# Side-chain changes in a minibinder against FlgN

The target is FlgN, a flagellar biosynthesis protein from Enterobacterales. Its site is a largely helical surface that mixes hydrophobic patches with polar and charged side chains.

Target sequence: MENLRSILTKIEDTMVELEAILAEEMNQLRRPQINPVSLQIVADTKSRLLSTISYYDELRRQEELRLNLEAPYYQNAAFSRSWKNITERVTSANQYNQNIYSLLDIHMQKINNLKTIVNKAENGTALYSQDGQSRAGRSGKVYNFSI

Starting binder sequence: RISSSEVLPLVSYVTRKARRALFRLIRSDDDDDDDDDGEIIFFRLYRELLSFFSKFFSRLLSS

This is the structural model for those sequences.
Amino acid sequence: MENLRSILTKIEDTMVELEAILAEEMNQLRRPQINPVSLQIVADTKSRLLSTISYYDELRRQEELRLNLEAPYYQNAAFSRSWKNITERVTSANQYNQNIYSLLDIHMQKINNLKTIVNKAENGTALYSQDGQSRAGRSGKVYNFSI
Amino acid sequence: RISSSEVLPLVSYVTRKARRALFRLIRSDDDDDDDDDGEIIFFRLYRELLSFFSKFFSRLLSS
Repeated sequence: MENLRSILTKIEDTMVELEAILAEEMNQLRRPQINPVSLQIVADTKSRLLSTISYYDELRRQEELRLNLEAPYYQNAAFSRSWKNITERVTSANQYNQNIYSLLDIHMQKINNLKTIVNKAENGTALYSQDGQSRAGRSGKVYNFSI
Repeated sequence: RISSSEVLPLVSYVTRKARRALFRLIRSDDDDDDDDDGEIIFFRLYRELLSFFSKFFSRLLSS
């Protein structure tokens, strides 16, 4: 009983840390220039937190067998409340992750569009044709933004 | 089909590959045109990592 409560508390606390990192990740992806070094630090932190969650979730399942209990712990109000809090935070983390995926996709599309414009400019293709009003065409002078 | 614990090796593998791609991007070997390929490779690996995080969460929520 006390051991299962400590395990559930550890999972909850680790999920709180994970949500904080996901919020920071979204802030990084909203910047006009995305820093890959910052994203790698976030990814390394998230991977560590997932390992911690997985470890304690395994201990939780072992305690379920020992105590003859089963999630969502309907017969114990304290465990049921802790489990509900955990699942709500995991659902929220998954929603953060889906939003982050979409932001990253937008960024990757921008990189590919800029690459296409630079390739056409190097081949002498006119970038300001009527069709060249893509968002990448609007940022034609931006293709030297790294300088 | 994959349990949450089975997703962790995939997370670890892709995280390591992304770090190696970043390392190459930072250290680029003087060729002017390699930077764009390295950056897109890093972001592709990062996106794959996000997919494994999603699988981890889904497995964690299922009984």

The 63-residue binder meets the site with two helices. Helix 1 lies along the target from Pro36 to Ser54, while helix 2 touches both that stretch and the target's Thr87 to Lys115 region. All structures and outcomes here are computed predictions, not measurements. Each design changes the best binder so far, called the parent sequence, and is compared with it.

## Design 1: Phe53Tyr, Phe56Thr, Leu60Phe

In binder helix 2, Phe53 touches target Lys46 and Leu50, Phe56 covers target Leu50, Ile53 and Ser54, and Leu60 meets target Ile53, Asp57 and Val90. In this model, the changes appear to leave the binder far worse at binding, and they are dropped.

Tyr53 gains hydrogen bonds and Phe60 reaches target Trp83, but Thr56 only grazes target Leu50. Lost hydrophobic cover may outweigh the additions.

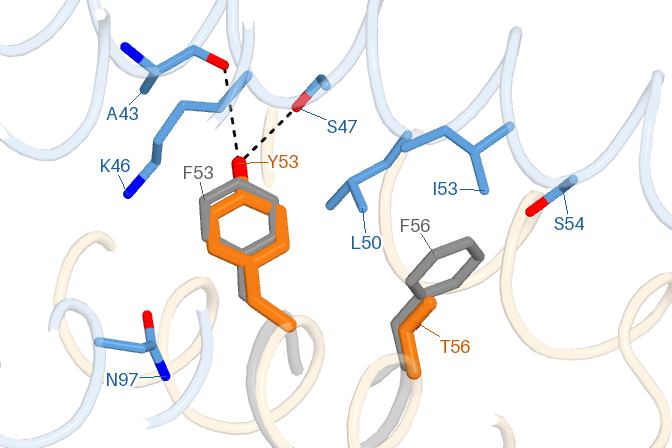
Phe53Tyr and Phe56Thr near target Lys46, Leu50 and Ile53, with old side chains gray, new ones orange and target residues blue. Here and below, any dashes link polar atoms that lie close in one sampled model; the text goes by what most predictions agree on, which may be fewer bonds.

## Design 2: Ser4Val, Thr15Val, Phe43Leu

In helix 1, Ser4 brushes target Ser54 and Asp57, and Thr15 hydrogen-bonds to target Gln40 and Ser47. Phe43, in helix 2, fills a patch including target Ile34, Leu104, Met108 and Ile111. In silico, the changes should raise affinity, and this becomes the parent sequence.

Val4 rests on target Ser54, Val15 loses the hydrogen bonds, and Leu43 retains target Ile34, Leu104 and Met108. Binder Arg19 gains a backbone hydrogen bond to target Gln40, and binder Leu49 meets target Ala43. The helices may seat better, though no single change can be credited.

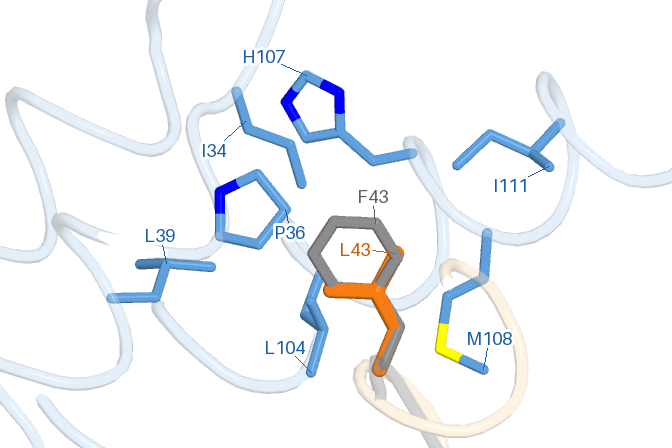
Phe43Leu among target Ile34, Leu104, Met108 and Ile111.

## Design 3: Val15Ile, Arg44Ala

Binder Val15 lightly touches target Gln40, Ala43, Asp44 and Ser47, while Arg44 in helix 2 leans on target Met108. The pair is classed as affinity-neutral in the prediction, and the parent sequence stays.

Ile15 makes the same faint contacts and Ala44 hardly reaches the methionine, suggesting that the long arginine contributes little.

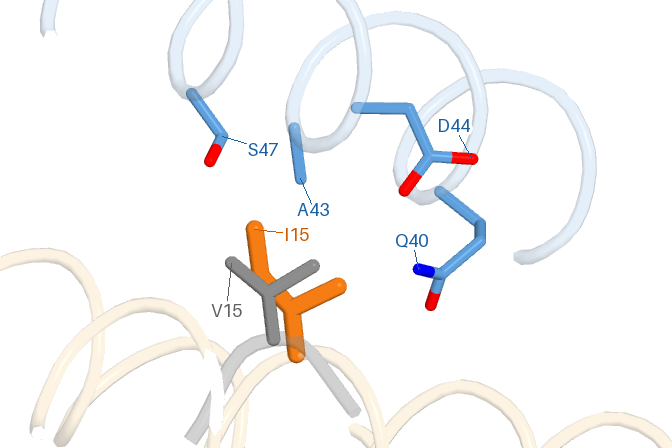
Val15Ile beside target Gln40, Ala43, Asp44 and Ser47.

## Design 4: Leu22Ser, Glu39Leu, Phe42Pro

Leu22 in helix 1 and Phe42 in helix 2 share the patch around target Pro36 and Gln40, and binder Glu39 touches target Ile111. Following these changes, predicted binding is greatly reduced, and none is kept.

No reliable bound arrangement emerges. Proline probably disrupts helix 2, and serine removes hydrophobic bulk from the same patch.

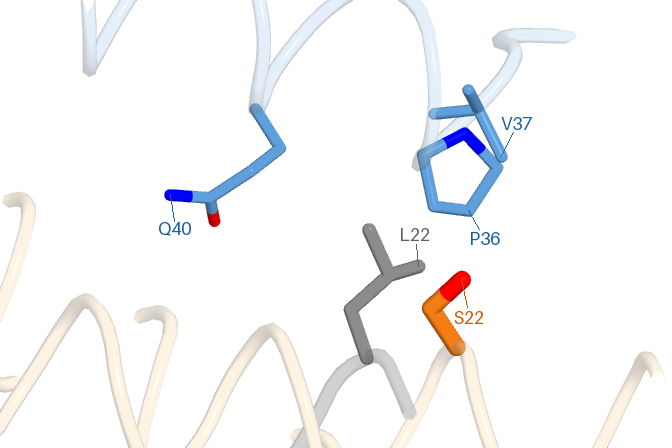
Leu22Ser, overlaid on the parent's pose, near target Pro36, Val37 and Gln40.

## Design 5: Ala18Leu, Phe56Tyr, Phe57Leu

Ala18 in helix 1 skims target Gln40. In helix 2, Phe56 covers target Leu50, Ile53 and Ser54, and Phe57 spans target Leu18, Leu50, Val90, Ala93, Asn94 and Asn97. In this model, the changes appear to weaken binding, so the parent sequence stands.

Leu18 of the binder settles against target Gln40, and Tyr56 adds hydrogen bonds to target Ser54. Leu57, however, keeps only target Ala93 and Asn94, and its shorter reach is a likely cost.

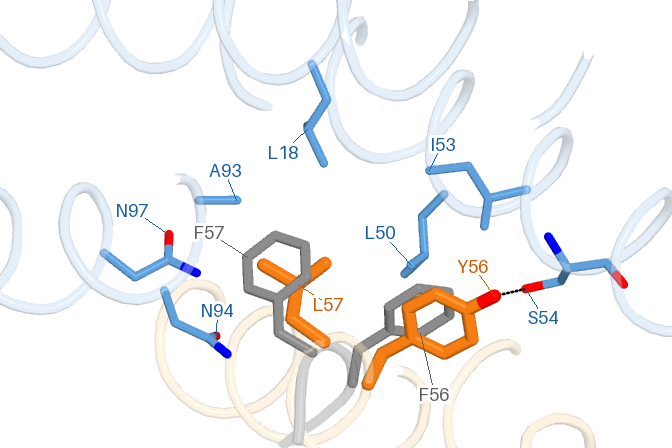
Phe57Leu and Phe56Tyr with target Leu18, Leu50, Ser54 and Ala93.

## Design 6: Leu22Ile, Tyr46Phe, Leu61Ala

Binder Leu22 sits on target Pro36, Val37 and Gln40. In helix 2, Tyr46 hydrogen-bonds to target Glu25, and Leu61 touches target Thr87 and Val90. In silico, the changes should lower affinity sharply, and they are discarded.

The binder cannot be placed with confidence. Phenylalanine lacks the hydroxyl that bonds to the glutamate, which may matter, but so may the branched isoleucine or the small alanine.

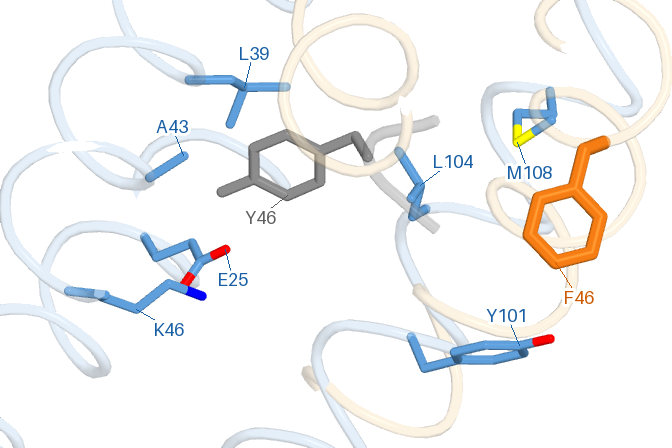
Tyr46Phe, overlaid on the parent's pose, near target Glu25, Leu39 and Leu104.

## Design 7: Ile40Gln, Leu50Arg

In binder helix 2, Ile40 contacts target Met108, and Leu50 nestles against target Asn97, Ile100 and Tyr101. The computed classification is strongly affinity-reducing, and the parent sequence is retained.

The modelled complex is too uncertain to show contacts. Arginine plausibly forces a charge into a mostly nonpolar spot, while glutamine removes further hydrophobic surface.

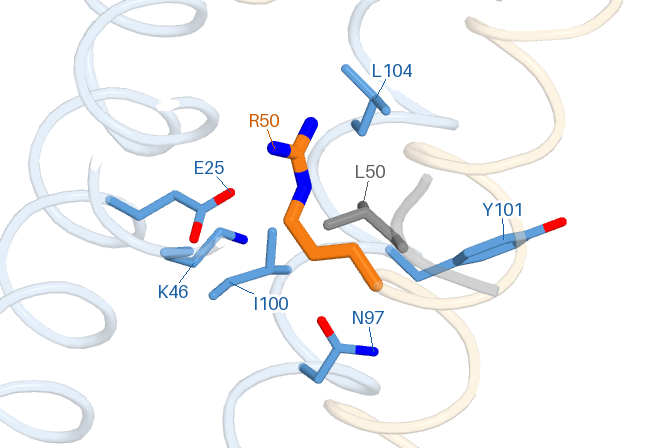
Leu50Arg, overlaid on the parent's pose, near target Asn97, Ile100 and Tyr101.

## Design 8: Phe42Arg, Phe56Tyr, Leu60Ile

Binder Phe42 lies on target Pro36, Leu39 and Gln40, while binder Phe56 and Leu60 both touch target Ile53. Following the changes, expected binding falls steeply, and they are not carried forward.

There is no dependable pose. Phe56Tyr still allows one in design 5, so suspicion falls more on the charge at position 42 or the branched side chain at 60.

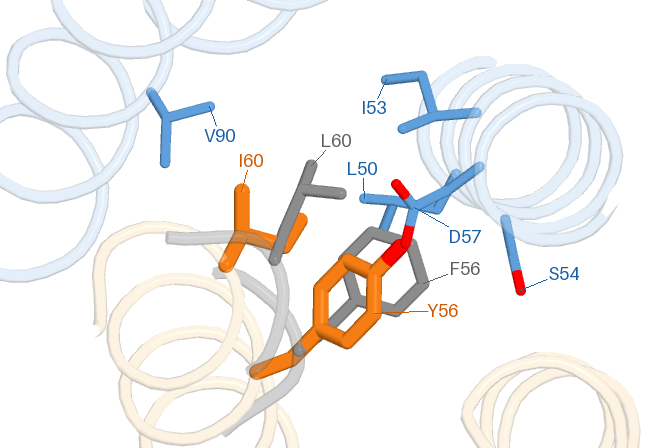
Phe56Tyr and Leu60Ile near target Leu50, Ile53, Asp57 and Val90.

## Design 9: Asp34Glu, Ser54Gln

In binder helix 2, Asp34 has no lasting target contact, and Ser54 hydrogen-bonds to target Asn94. In this model, the binder appears no better or worse at binding, and the parent sequence stays.

Glu34 remains unengaged, and Gln54 only brushes target Asn94, Asn97 and Gln98. The serine's hydrogen bond seems dispensable.

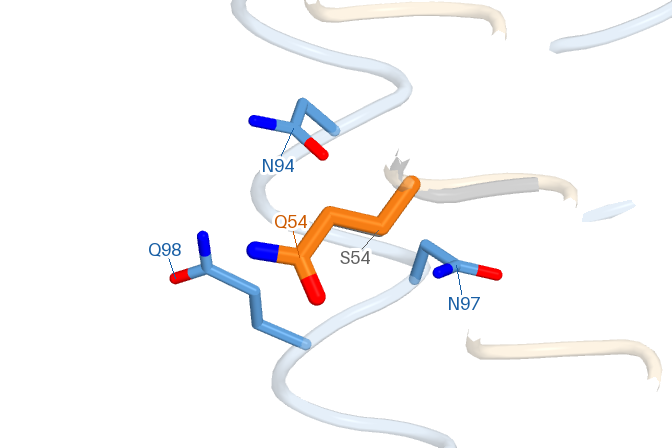
Ser54Gln beside target Asn94, Asn97 and Gln98.

## Design 10: Arg1Glu, Ser51Leu, Phe53Leu

The binder's terminal Arg1 grazes target Arg61, its Ser51 grazes target Tyr101, and its Phe53 rests on target Lys46 and Leu50. In silico, the changes should not appreciably alter affinity, and they are not adopted.

Glu1 makes no steady contact, Leu51 lies against target Tyr101, and Leu53 keeps the ring's partners while adding target Asn97. Binder Ser54 and Phe57 lose contacts, so gains and losses may cancel.

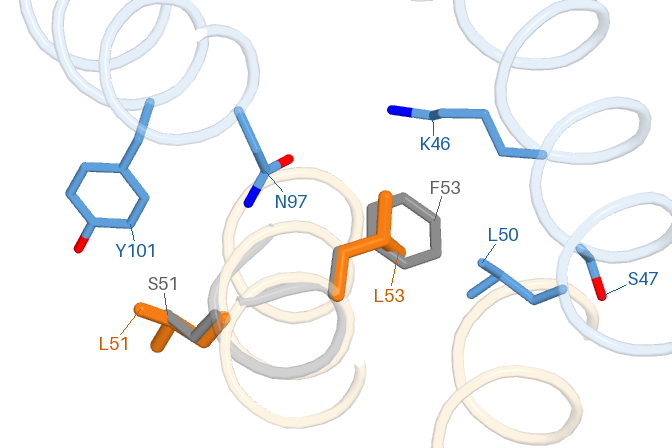
Phe53Leu and Ser51Leu with target Lys46, Leu50, Asn97 and Tyr101.

## Design 11: Arg19Glu, Phe53Asn, Phe57Leu

Arg19 in helix 1 forms a salt bridge with target Asp44. Binder Phe53 and Phe57 both touch target Leu50, and Phe57 extends to target Leu18 and Val90. The set is predicted to be strongly affinity-reducing and is dropped.

No trustworthy complex results. Glutamate would likely repel target Asp44, and removing both rings may compound the loss.

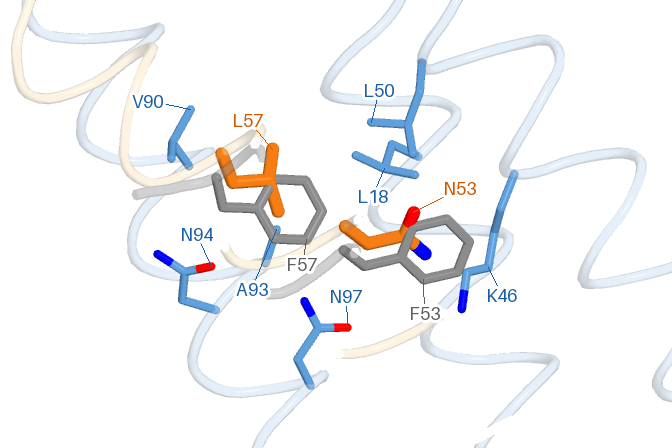
Phe57Leu and Phe53Asn near target Leu18, Lys46, Leu50 and Val90.

## Design 12: Val11Thr, Arg47Leu

Val11 in helix 1 touches target Ser47. Arg47 in helix 2 stretches across target Tyr101, Leu104 and Met108 and forms a salt bridge with target Asp105. Following the changes, modelled binding is much reduced, and the parent sequence stands.

Leu47 touches the same residues but cannot pair with the charge, and Thr11 loses steady contact. Binder Ile40 and Leu43 also shed contacts. The missing salt bridge is a plausible cause, though it is not tested alone.

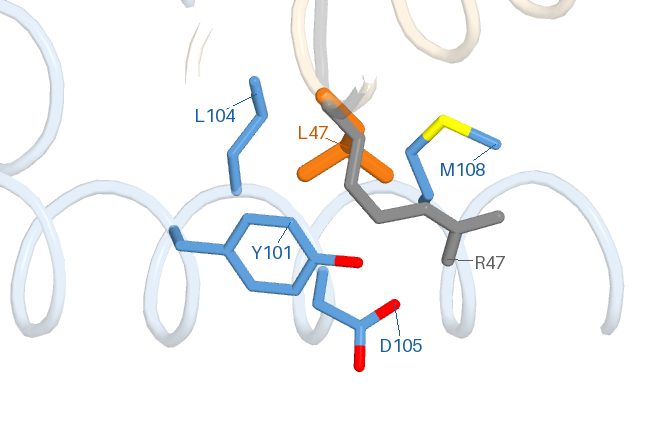
Arg47Leu against target Tyr101, Leu104, Asp105 and Met108.

## Design 13: Arg47His, Leu49Asn

Binder Arg47 pairs with target Asp105, and nearby Leu49 touches target Ala43. In this model, the changes appear to make binding far worse, and neither is kept.

The binder's placement is uncertain. Histidine is shorter and mostly uncharged, so it probably cannot sustain the salt bridge, while asparagine is a poor match for a nonpolar contact.

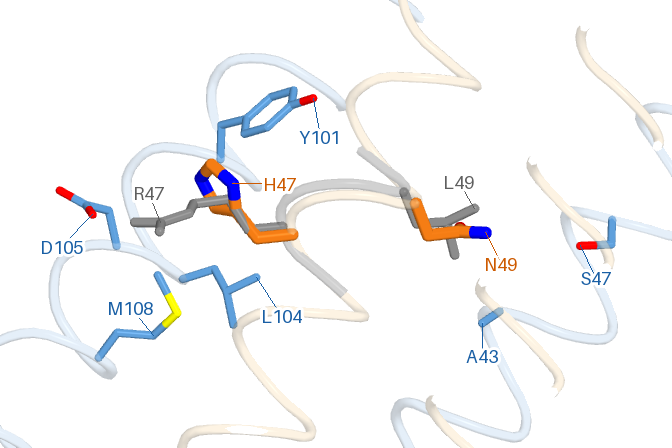
Arg47His and Leu49Asn near target Ala43, Tyr101 and Asp105.

## Design 14: Glu39Leu, Phe53Thr

In helix 2, Glu39 touches target Ile111, and Phe53 touches target Lys46 and Leu50. In silico, the pair should raise affinity, and this becomes the parent sequence.

Binder Leu39 bridges target Pro36 and Ile111, Thr53 switches to target Asn97, and binder Val15 sits closer to target Gln40, Ala43 and Ser47. Leucine likely suits its nonpolar neighbors better than glutamate does, and less bulk at 53 may let helix 1 settle. Since Glu39Leu also appears in design 4, that loss probably comes from its companions.

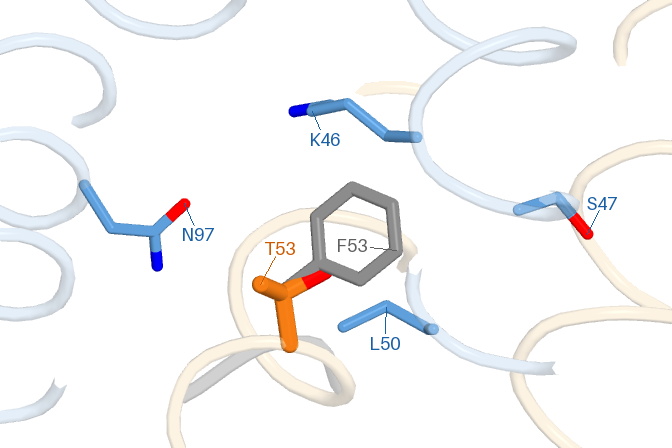
Phe53Thr with target Lys46, Ser47, Leu50 and Asn97.

## Design 15: Leu22Asp, Phe42Tyr

Binder Leu22 and Phe42 together cover target Pro36, Val37, Leu39 and Gln40. The prediction classes the changes as strongly affinity-reducing, and they are discarded.

Asp22 scarcely reaches target Val37. Tyr42 hydrogen-bonds to target Gln40 but leaves target Pro36 and Leu39. The new bond apparently cannot repay uncovering this hydrophobic patch.

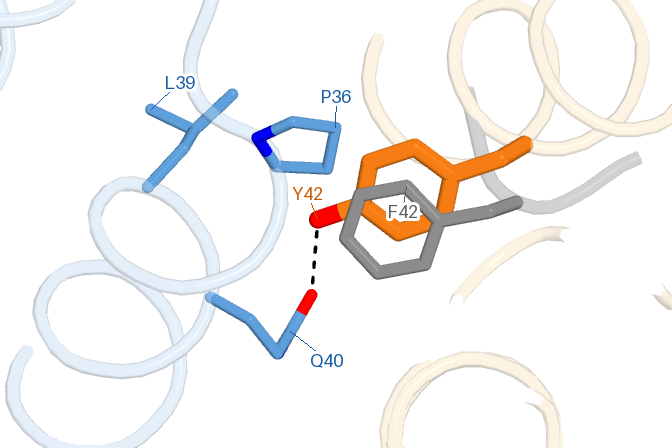
Phe42Tyr beside target Pro36, Leu39 and Gln40.

## Design 16: Ala18Thr, Phe56Gln

Binder Ala18 skims target Gln40, and Phe56 covers target Leu50, Ile53 and Ser54. Following the changes, computed binding is greatly reduced, and the parent sequence stays.

Thr18 hydrogen-bonds to target Gln40, and Gln56 to target Ser54 and the backbone of target Leu50. Yet Gln56 loses target Ile53, and binder Leu8 and Val11 leave target Leu50. Again, polar bonds seem a poor substitute for nonpolar packing.

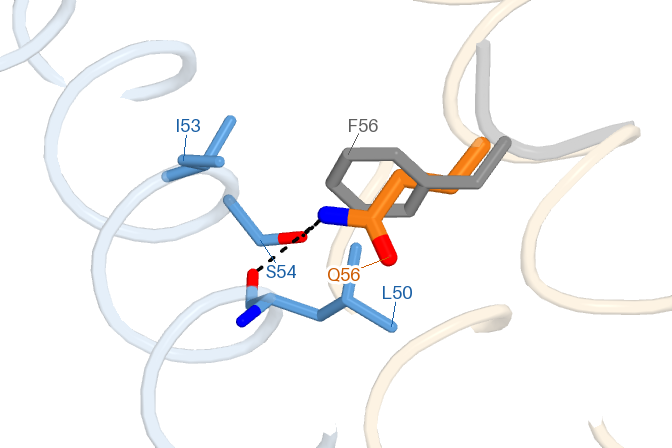
Phe56Gln against target Leu50, Ile53 and Ser54.

## Design 17: Leu43Ile, Ser51Gly, Phe56Trp

In binder helix 2, Leu43 meets target Ile34, Leu104 and Met108, Ser51 grazes target Tyr101, and Phe56 covers the patch at target Ile53. In this model, the binder appears far worse at binding, and the changes are dropped.

No convincing pose is available to explain this. Glycine may destabilize the helix, and isoleucine or the larger tryptophan may fit poorly.

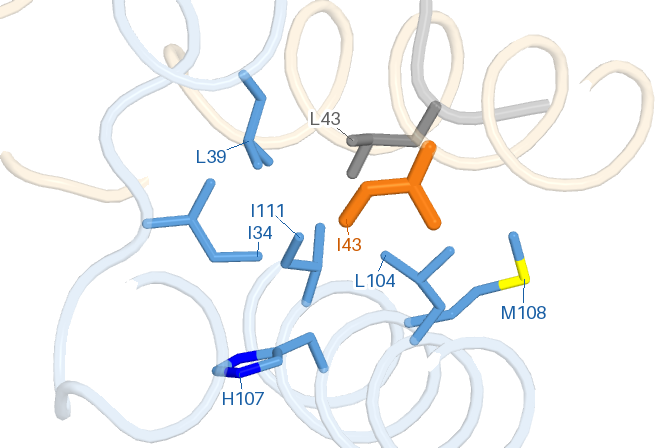
Leu43Ile among target Ile34, Leu104 and Met108.

## Design 18: Asp36Ile, Ser63Asn

Asp36 in helix 2 has no stable target contact, and the binder's terminal Ser63 hydrogen-bonds to target Arg60. In silico, the changes should leave affinity about the same, and the parent sequence is retained.

Ile36 reaches target Leu114 and Lys115, while Asn63 trades the hydrogen bond for glancing contacts. These peripheral effects may be small or may offset each other.

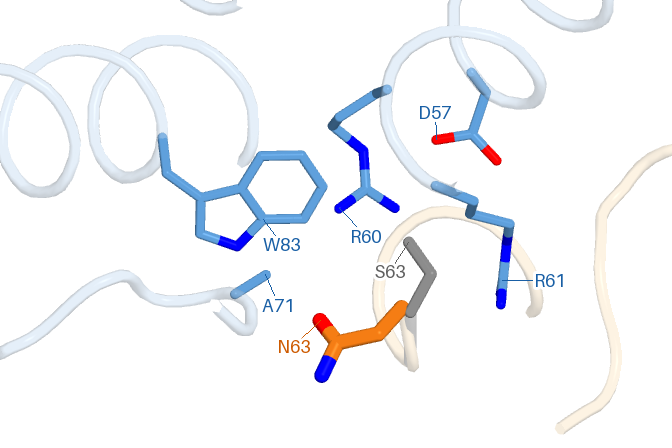
Ser63Asn near target Arg60, Arg61, Ala71 and Trp83.

## The resulting binder

The best overall is design 14, which carries Ser4Val, Thr15Val, Glu39Leu, Phe43Leu and Phe53Thr. It is predicted to bind far better than the start, with a confidently modelled interface.

Final sequence: RISVSEVLPLVSYVVRKARRALFRLIRSDDDDDDDDDGLIIFLRLYRELLSFTSKFFSRLLSS

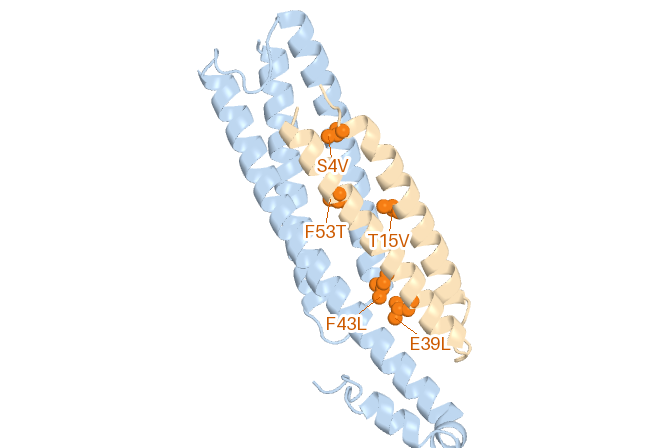
The final complex, with the target pale blue, the binder pale orange and side chains that differ from the start as orange spheres.

## What FlgN wants from a binder

Every design combines changes, so preferences at single positions are inferences. The predictions favor a long hydrophobic face on helix 2. Binder Phe42, helped by Leu22 from helix 1, covers the patch at target Pro36, and binder Leu50 meets target Ile100 and Tyr101. Phe56 covers target Leu50 and Ile53, and Phe57 reaches target Leu18 and Val90. Every design that replaces one of these five binder residues is predicted to bind worse.

The favored polar partners are binder Arg47 for target Asp105 and, on thinner evidence, Arg19 for target Asp44 and Tyr46 for target Glu25. Predicted gains come with valines at binder positions 4 and 15, leucines at 39 and 43, and threonine at 53. Binder positions 1, 34, 36, 44, 54 and 63 appear tolerant of the changes tried.

The predictions argue against putting charged or polar groups at the hydrophobic anchors, removing the arginine salt bridges, or introducing proline or glycine along the binding stretch of helix 2. Above all, they favor keeping nonpolar patches covered over trading that cover for extra hydrogen bonds.